Client: The target is the NIF system FeS cluster assembly NifU C-terminal domain-containing protein from Nitrospirota, possibly just one domain: MLPHVKMIYMEKPSAEQATEEKIREIIDSLQCVLTKHDSCAEFIEFKDNTAVIFCGGPCKNCDNRCIEEAIKGRFPDLEVIIS

The starting antibody Fv, numbered sequentially along each chain, is: VH: QVQLVQSGAEVKKPGASVKVSCKASGYTSTKSLSHWVRQAPGQGLEWVGWIVFHIPTVFYAQKFRGRVTMTRDTSISTAYMELSRLRSDDTAVYYCARQDATLKYGSPAYWGRGTLVTVSS VL: QAVLTQPPSVSGAPGQRVTISCTGSSSNDGFRNFVHWYQQLPGTAPKLLIYGDDDRPSGVPDRFSGSKSGTSASLAITGLQAEDEADYYCQSRDFKRFEYVFGGGTQLTVL

The predicted pose of the binder on its target:
């Protein structure tokens, strides 16, 4: 028998990909609150220290700021664009 | 004061492509979206898509995916929209519009004067 | 796909108040997103009139106002003037497709 153990090599995520994963986690953590306000947020892209997020919903009290504040709380120098 | 200056009118045959330009002068921000909106003669406004200058992220209306390409040249503050495989119902005025980065809700606030694209045999 | 429905036309006399409605499609779209309003004078580009449901950009007279309640948004114009004769568009978002969506437009005639 060929004692072949297939080595599954997982490519280490880049710093940009690791940051993207954290941004997605932040957005996911907000979904319960967003849903209560008839709102949603979806990740579009992260590149060159800029996150582009779709934000749907009527909440002027949140005013996109909950999403931006949550992201900037973890990444203070990151630009956030709410589309 | 932001001003958006668009390229001149174009006449094209069906099957051709057109590339419209939109140069911004005055205050501009990489934090805002550059939109393209068209209006066929006697018709309403139709959103085509947007581009972010800094990271050229694009987002196209489903109707135009596969036919539209949006690009930019940051060195001359210019956005471009190219529409391919033109047909007669693509005849419209094509507007560029920019969000005002100081407004909270990201609406297109500054509009170019439009570029008429006529597609005829 | 979200659809924003506006009356095709409205009219009013000088000095009167008119309203223009904008209704989102029936399926819980109920204007979940902010509504913006644009004025388009004949032969010109659209001009932002109201943003974020009810805010006015600098230079827009306070006789223009916006509101939103439930599934409907409204633009009100008081003290109607001849120069208000234009097309008016509401604009919002499609939260399923992440697209920008315009209403069909309302032609305002000042009699």

Consultant: Every structure and binding outcome here comes from computation rather than measurement.

Client: What does heavy H54→K + heavy P108→L do?

Consultant: Heavy H54, in CDR-H2, grazes target T50, while heavy P108, in CDR-H3, has no lasting contact. The design scores above the start and becomes the current lead. The lysine hydrogen-bonds to target T50, and the leucine stays off the target. That bond may explain the gain, though neither substitution is tested alone.

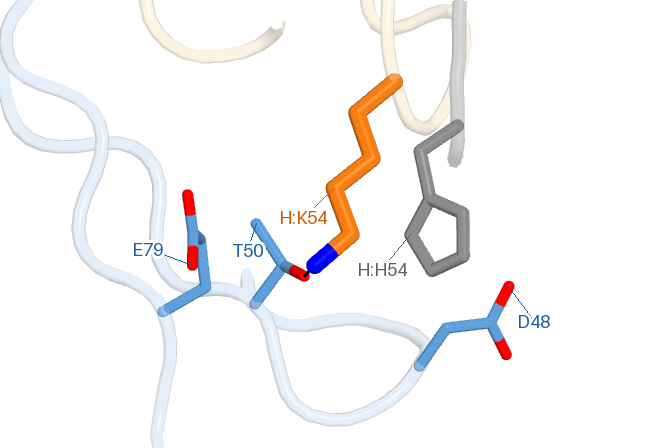
Heavy H54→K beside target D48, T50 and E79, with the old side chain gray, the new one orange and target residues blue. Throughout, dashed lines are the polar contacts of just the one model drawn; the text follows the consensus of the predictions, so the two can differ.

Client: And heavy K31→W + light F95→N?

Consultant: Heavy K31, in CDR-H1, rests against target E79; light F95, in CDR-L3, covers target C40, G56 and G57. The pair is expected to hurt and is dropped. Tryptophan still meets target E79, asparagine shifts to target F54, and heavy K54 loses its hydrogen bond. Removing either a positive charge near glutamate or a hydrophobic ring could be costly.

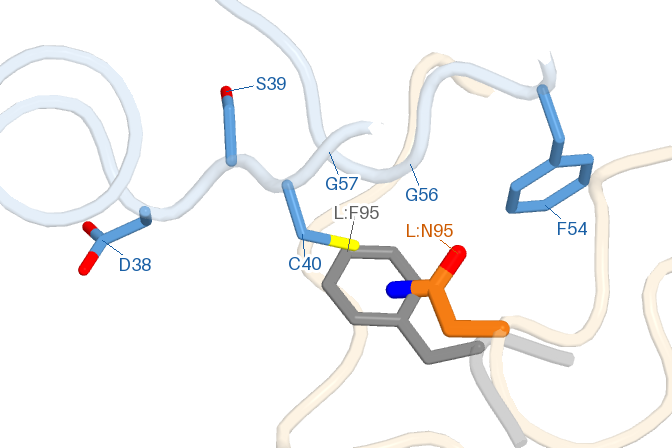
Light F95→N with target D38, S39, C40, F54, G56 and G57.

Client: How about heavy I55→V + light R32→G?

Consultant: Heavy I55, in CDR-H2, contacts target D48 and T50; light R32, in CDR-L1, skims target D38, S39, G57 and P58. This design is predicted to bind more weakly, so the current lead stands. Valine meets target K47 and T50, and glycine brushes only G57 and P58. Reduced packing or a looser loop may be responsible.

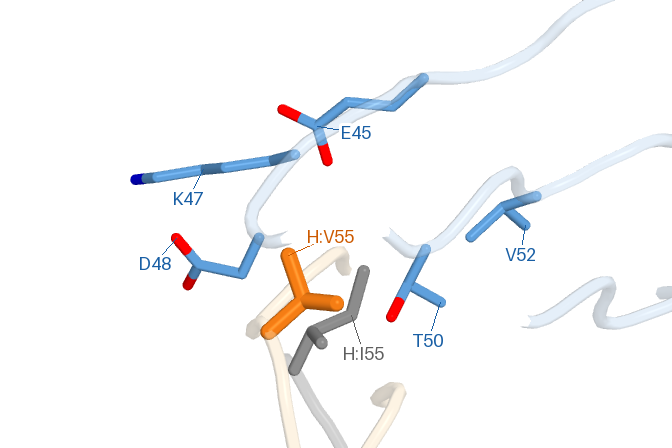
Heavy I55→V among target E45, K47, D48, T50 and V52.

Client: What happens with heavy K104→G?

Consultant: This CDR-H3 lysine lies against target K60 and D63. The design scores about level and is not kept. Glycine gives up those contacts, while heavy Y105 moves onto target K60. The lysine seems dispensable, perhaps because its neighbor compensates.

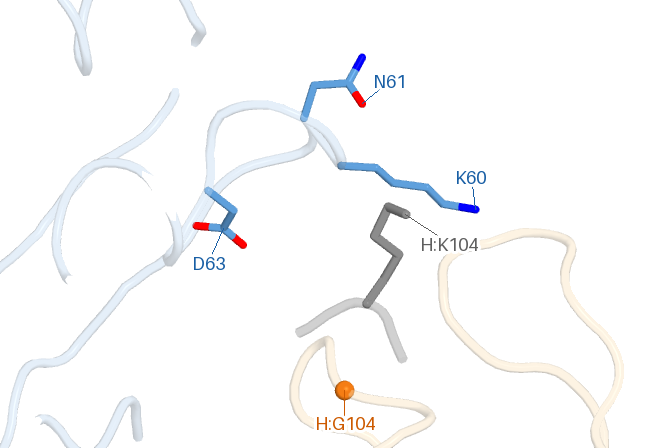
Heavy K104→G near target K60, N61 and D63.

Client: And heavy S107→P + light R32→G?

Consultant: Heavy S107, in CDR-H3, has no stable target partner, and light R32 skims the target loops around D38 and G57. The combination is predicted to destabilize the complex and is set aside. Proline gains no contact, glycine stays peripheral, and light N33 loses its hydrogen bond to the target G57 backbone. Either substitution might disturb loop shape.

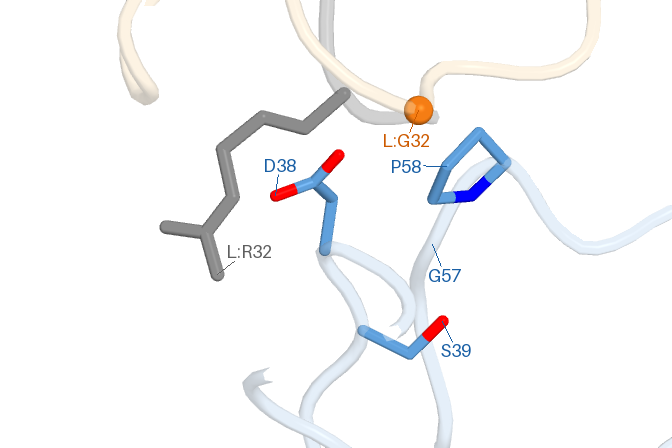
Light R32→G beside target D38, S39, G57 and P58.

Client: What about heavy T57→Y?

Consultant: This CDR-H2 threonine sits against target E45 and hydrogen-bonds to it. The design scores below the current lead, so threonine stays. Tyrosine touches target I44 and E45 but loses the bond, suggesting that a short, well-placed hydroxyl matters more here than added surface.

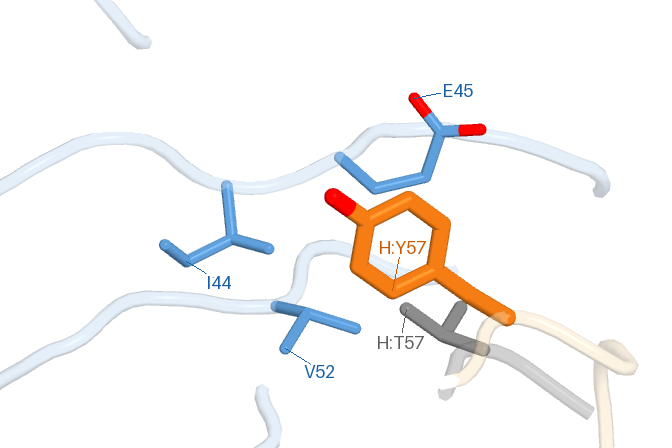
Heavy T57→Y with target I44, E45 and V52.

Client: How does heavy W50→H + light R32→W fare?

Consultant: Heavy W50, in CDR-H2, leans on target S83, while light R32 has only its glancing loop contacts. Weaker binding is predicted, and neither is kept. Histidine hydrogen-bonds to target S83, and the new tryptophan just reaches G57. A polar bond may not replace the larger ring's packing, though the light substitution could also be responsible.

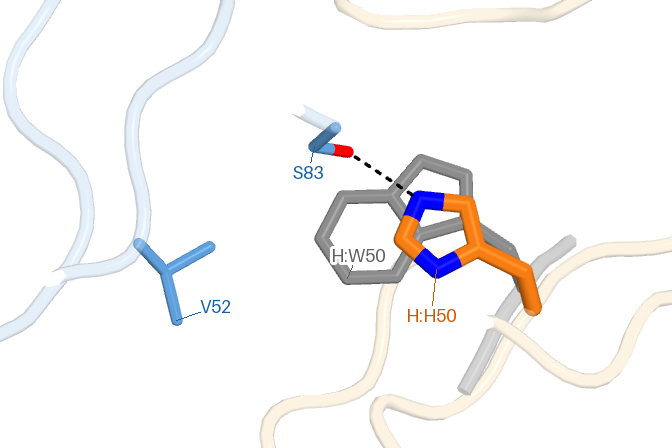
Heavy W50→H beside target V52 and S83.

Client: And light F95→L + light F98→Y?

Consultant: In CDR-L3, light F95 covers target C40, G56 and G57, and light F98 meets target E42 and F54. Predicted binding is about unchanged, so the current lead remains. Leucine settles against target F54, and tyrosine preserves the old contacts. Both can still pack hydrophobically, which may explain the tolerance.

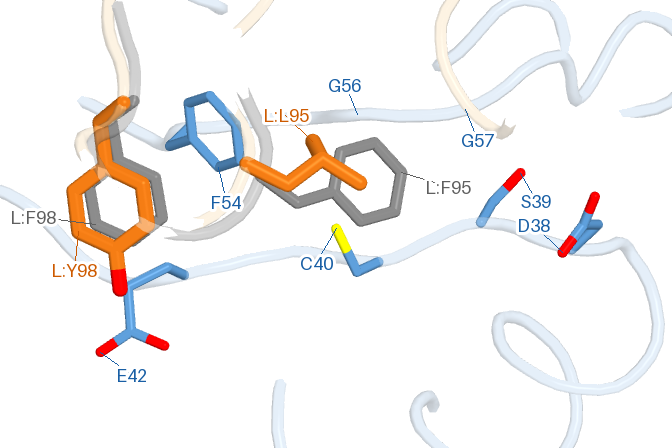
Light F95→L + light F98→Y around target C40, E42, F54, G56 and G57.

Client: What of light N33→D + light F95→L?

Consultant: Light N33, in CDR-L1, hydrogen-bonds to the target G57 backbone, and light F95 again covers target C40, G56 and G57. This design is predicted to bind more tightly and becomes the current lead. Aspartate retains the bond, leucine contacts target C40, F54 and G56, and light R32 gains a salt bridge to target D38. Aspartate may help orient that arginine, but the shares of the two substitutions are unresolved.

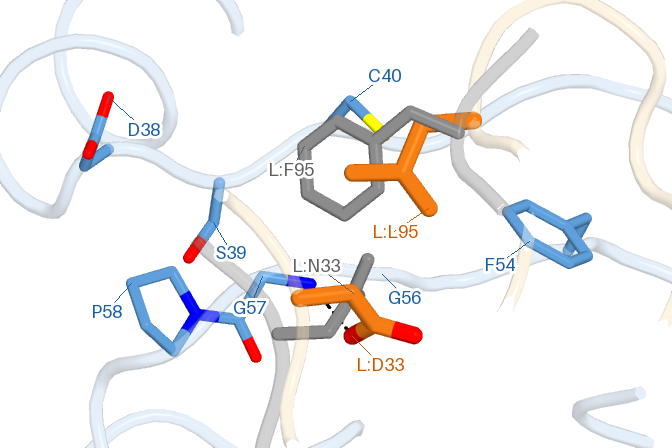
Light N33→D + light F95→L near target D38, C40, F54, G56 and G57.

Client: What does light F34→E do?

Consultant: This CDR-L1 ring rests on target P58 and K60. The design scores about the same and is not adopted. Glutamate only grazes target G57, P58 and K60, forming no salt bridge. The contacts do not explain why losing the ring costs so little.

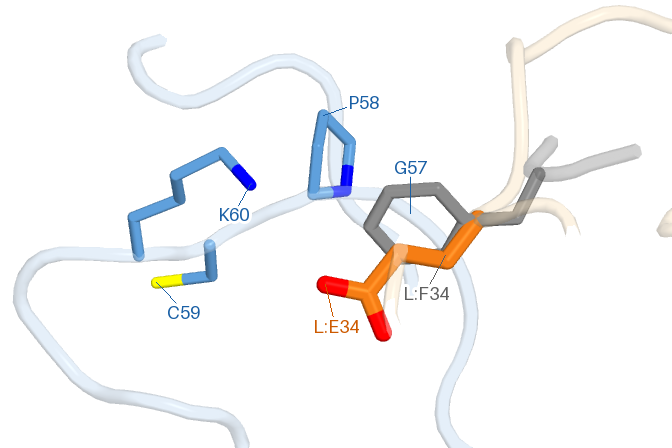
Light F34→E beside target G57, P58, C59 and K60.

Client: And light R32→S + light D55→E?

Consultant: Light R32 now pairs with target D38; light D55, in CDR-L2, has no persistent contact in the current lead. The pair is expected to make little difference and is left behind. Serine loses the salt bridge and glutamate finds no partner, so that bridge appears to be optional.

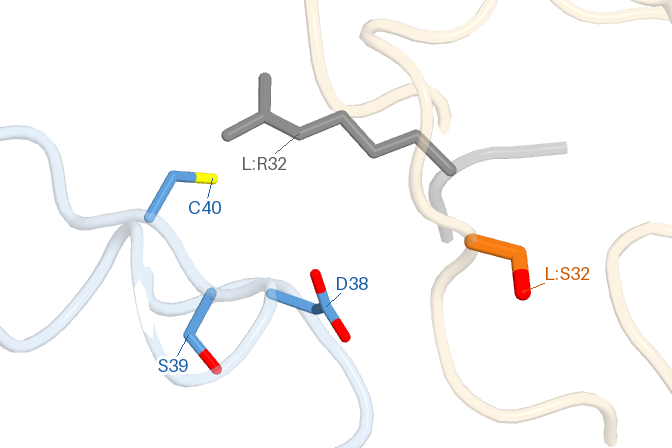
Light R32→S with target D38, S39 and C40.

Client: How about heavy K104→T + light L95→K?

Consultant: Heavy K104 now brushes target K60, and light L95 lies against target C40, F54 and G56. The design roughly ties with the current lead, which stays. Threonine makes no lasting contact. The new lysine keeps leucine's partners, probably through its hydrocarbon stem, and hydrogen-bonds to the target D38 backbone. Heavy K31 loses a salt bridge to target E68, possibly offsetting that gain.

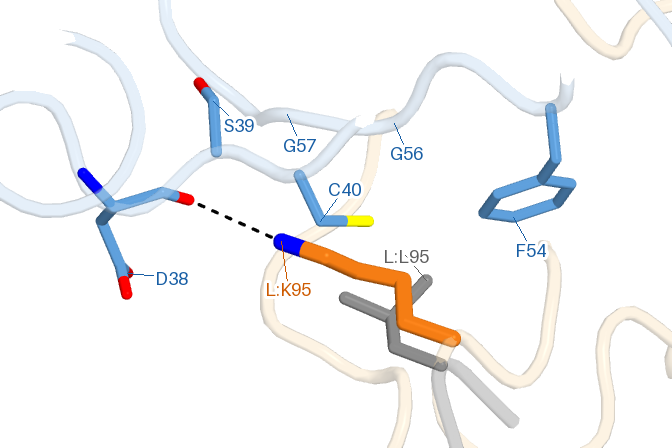
Light L95→K among target D38, C40, F54 and G56.

Client: What happens with light F98→M?

Consultant: The ring contacts target E42 and F54. This substitution is predicted to stabilize the complex and joins the current lead. Methionine keeps those partners and adds target I44. Its flexible chain probably fits this strand surface better than a rigid ring.

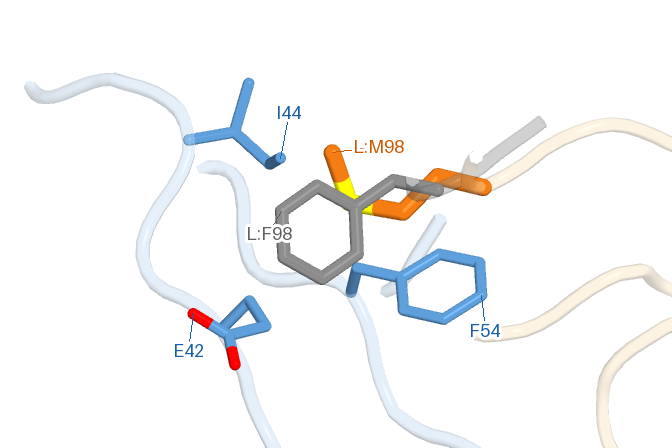
Light F98→M against target E42, I44 and F54.

Client: And heavy I55→Y + light D53→Y?

Consultant: Heavy I55 now sits on target T50 and V52, while light D53, in CDR-L2, skims target K60. The design scores below the current lead and is discarded. Heavy Y55 shifts to target K47 and D48, hydrogen-bonding to the latter, but heavy K54 loses its bond to target T50. Light Y53 merely brushes target P58. Extra bulk in CDR-H2 or lost negative charge near target K60 could account for it.

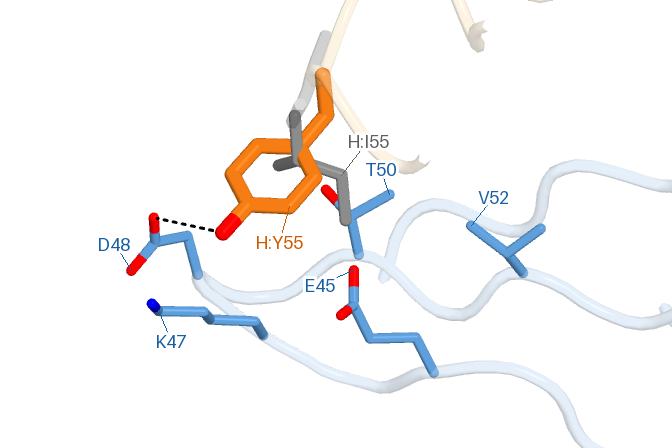
Heavy I55→Y with target E45, K47, D48, T50 and V52.

Client: What about heavy G106→H + light N28→S?

Consultant: Neither heavy G106, in CDR-H3, nor light N28, in CDR-L1, consistently touches the target. The pair is expected to help and is carried forward. Histidine lies against target I82 and S83, while serine remains out of contact. The added packing is a plausible cause, although an indirect effect of serine cannot be excluded.

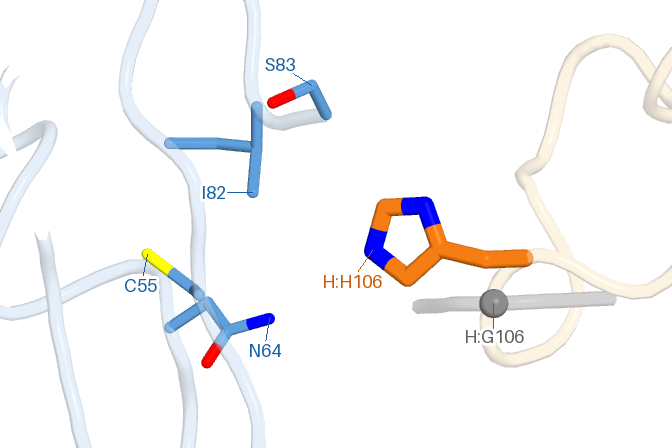
Heavy G106→H near target C55, N64, I82 and S83.

Client: Which design is best overall?

Consultant: The one combining heavy H54→K + heavy G106→H + heavy P108→L + light N28→S + light N33→D + light F95→L + light F98→M. It scores far above the start, with a confidently predicted interface: VH: QVQLVQSGAEVKKPGASVKVSCKASGYTSTKSLSHWVRQAPGQGLEWVGWIVFKIPTVFYAQKFRGRVTMTRDTSISTAYMELSRLRSDDTAVYYCARQDATLKYHSLAYWGRGTLVTVSS VL: QAVLTQPPSVSGAPGQRVTISCTGSSSSDGFRDFVHWYQQLPGTAPKLLIYGDDDRPSGVPDRFSGSKSGTSASLAITGLQAEDEADYYCQSRDLKRMEYVFGGGTQLTVL

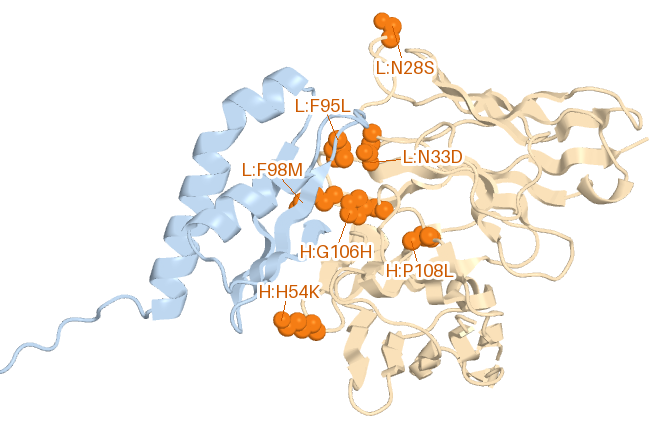
The final complex, with the target pale blue, the binder pale orange and side chains that differ from the start as orange spheres.

Client: What does this target want from a binder?

Consultant: The predictions favor hydrophobic packing on its strands, bordered by well-placed polar groups. Around target F54, that means flexible light M98, a side chain with hydrocarbon bulk such as light L95, and light R93, which also bonds to the target backbone. Heavy V52, H106, W50 and L33 supply aliphatic and ring surfaces along target I81 to S83.

The favored polar pairings are heavy T57 with target E45, heavy K54 with target T50 and E79, heavy K31 with target E68, and light D33 with the target G57 backbone. Acidic light D54 and D55 meet target K60, while heavy K104 and light F34 appear replaceable.

The predictions argue against tyrosine at heavy 57. Less certainly, since these come in pairs, they disfavor resizing heavy I55, replacing heavy K31 or W50, asparagine at light 95, tyrosine at light 53, proline at heavy 107, and glycine or tryptophan at light 32.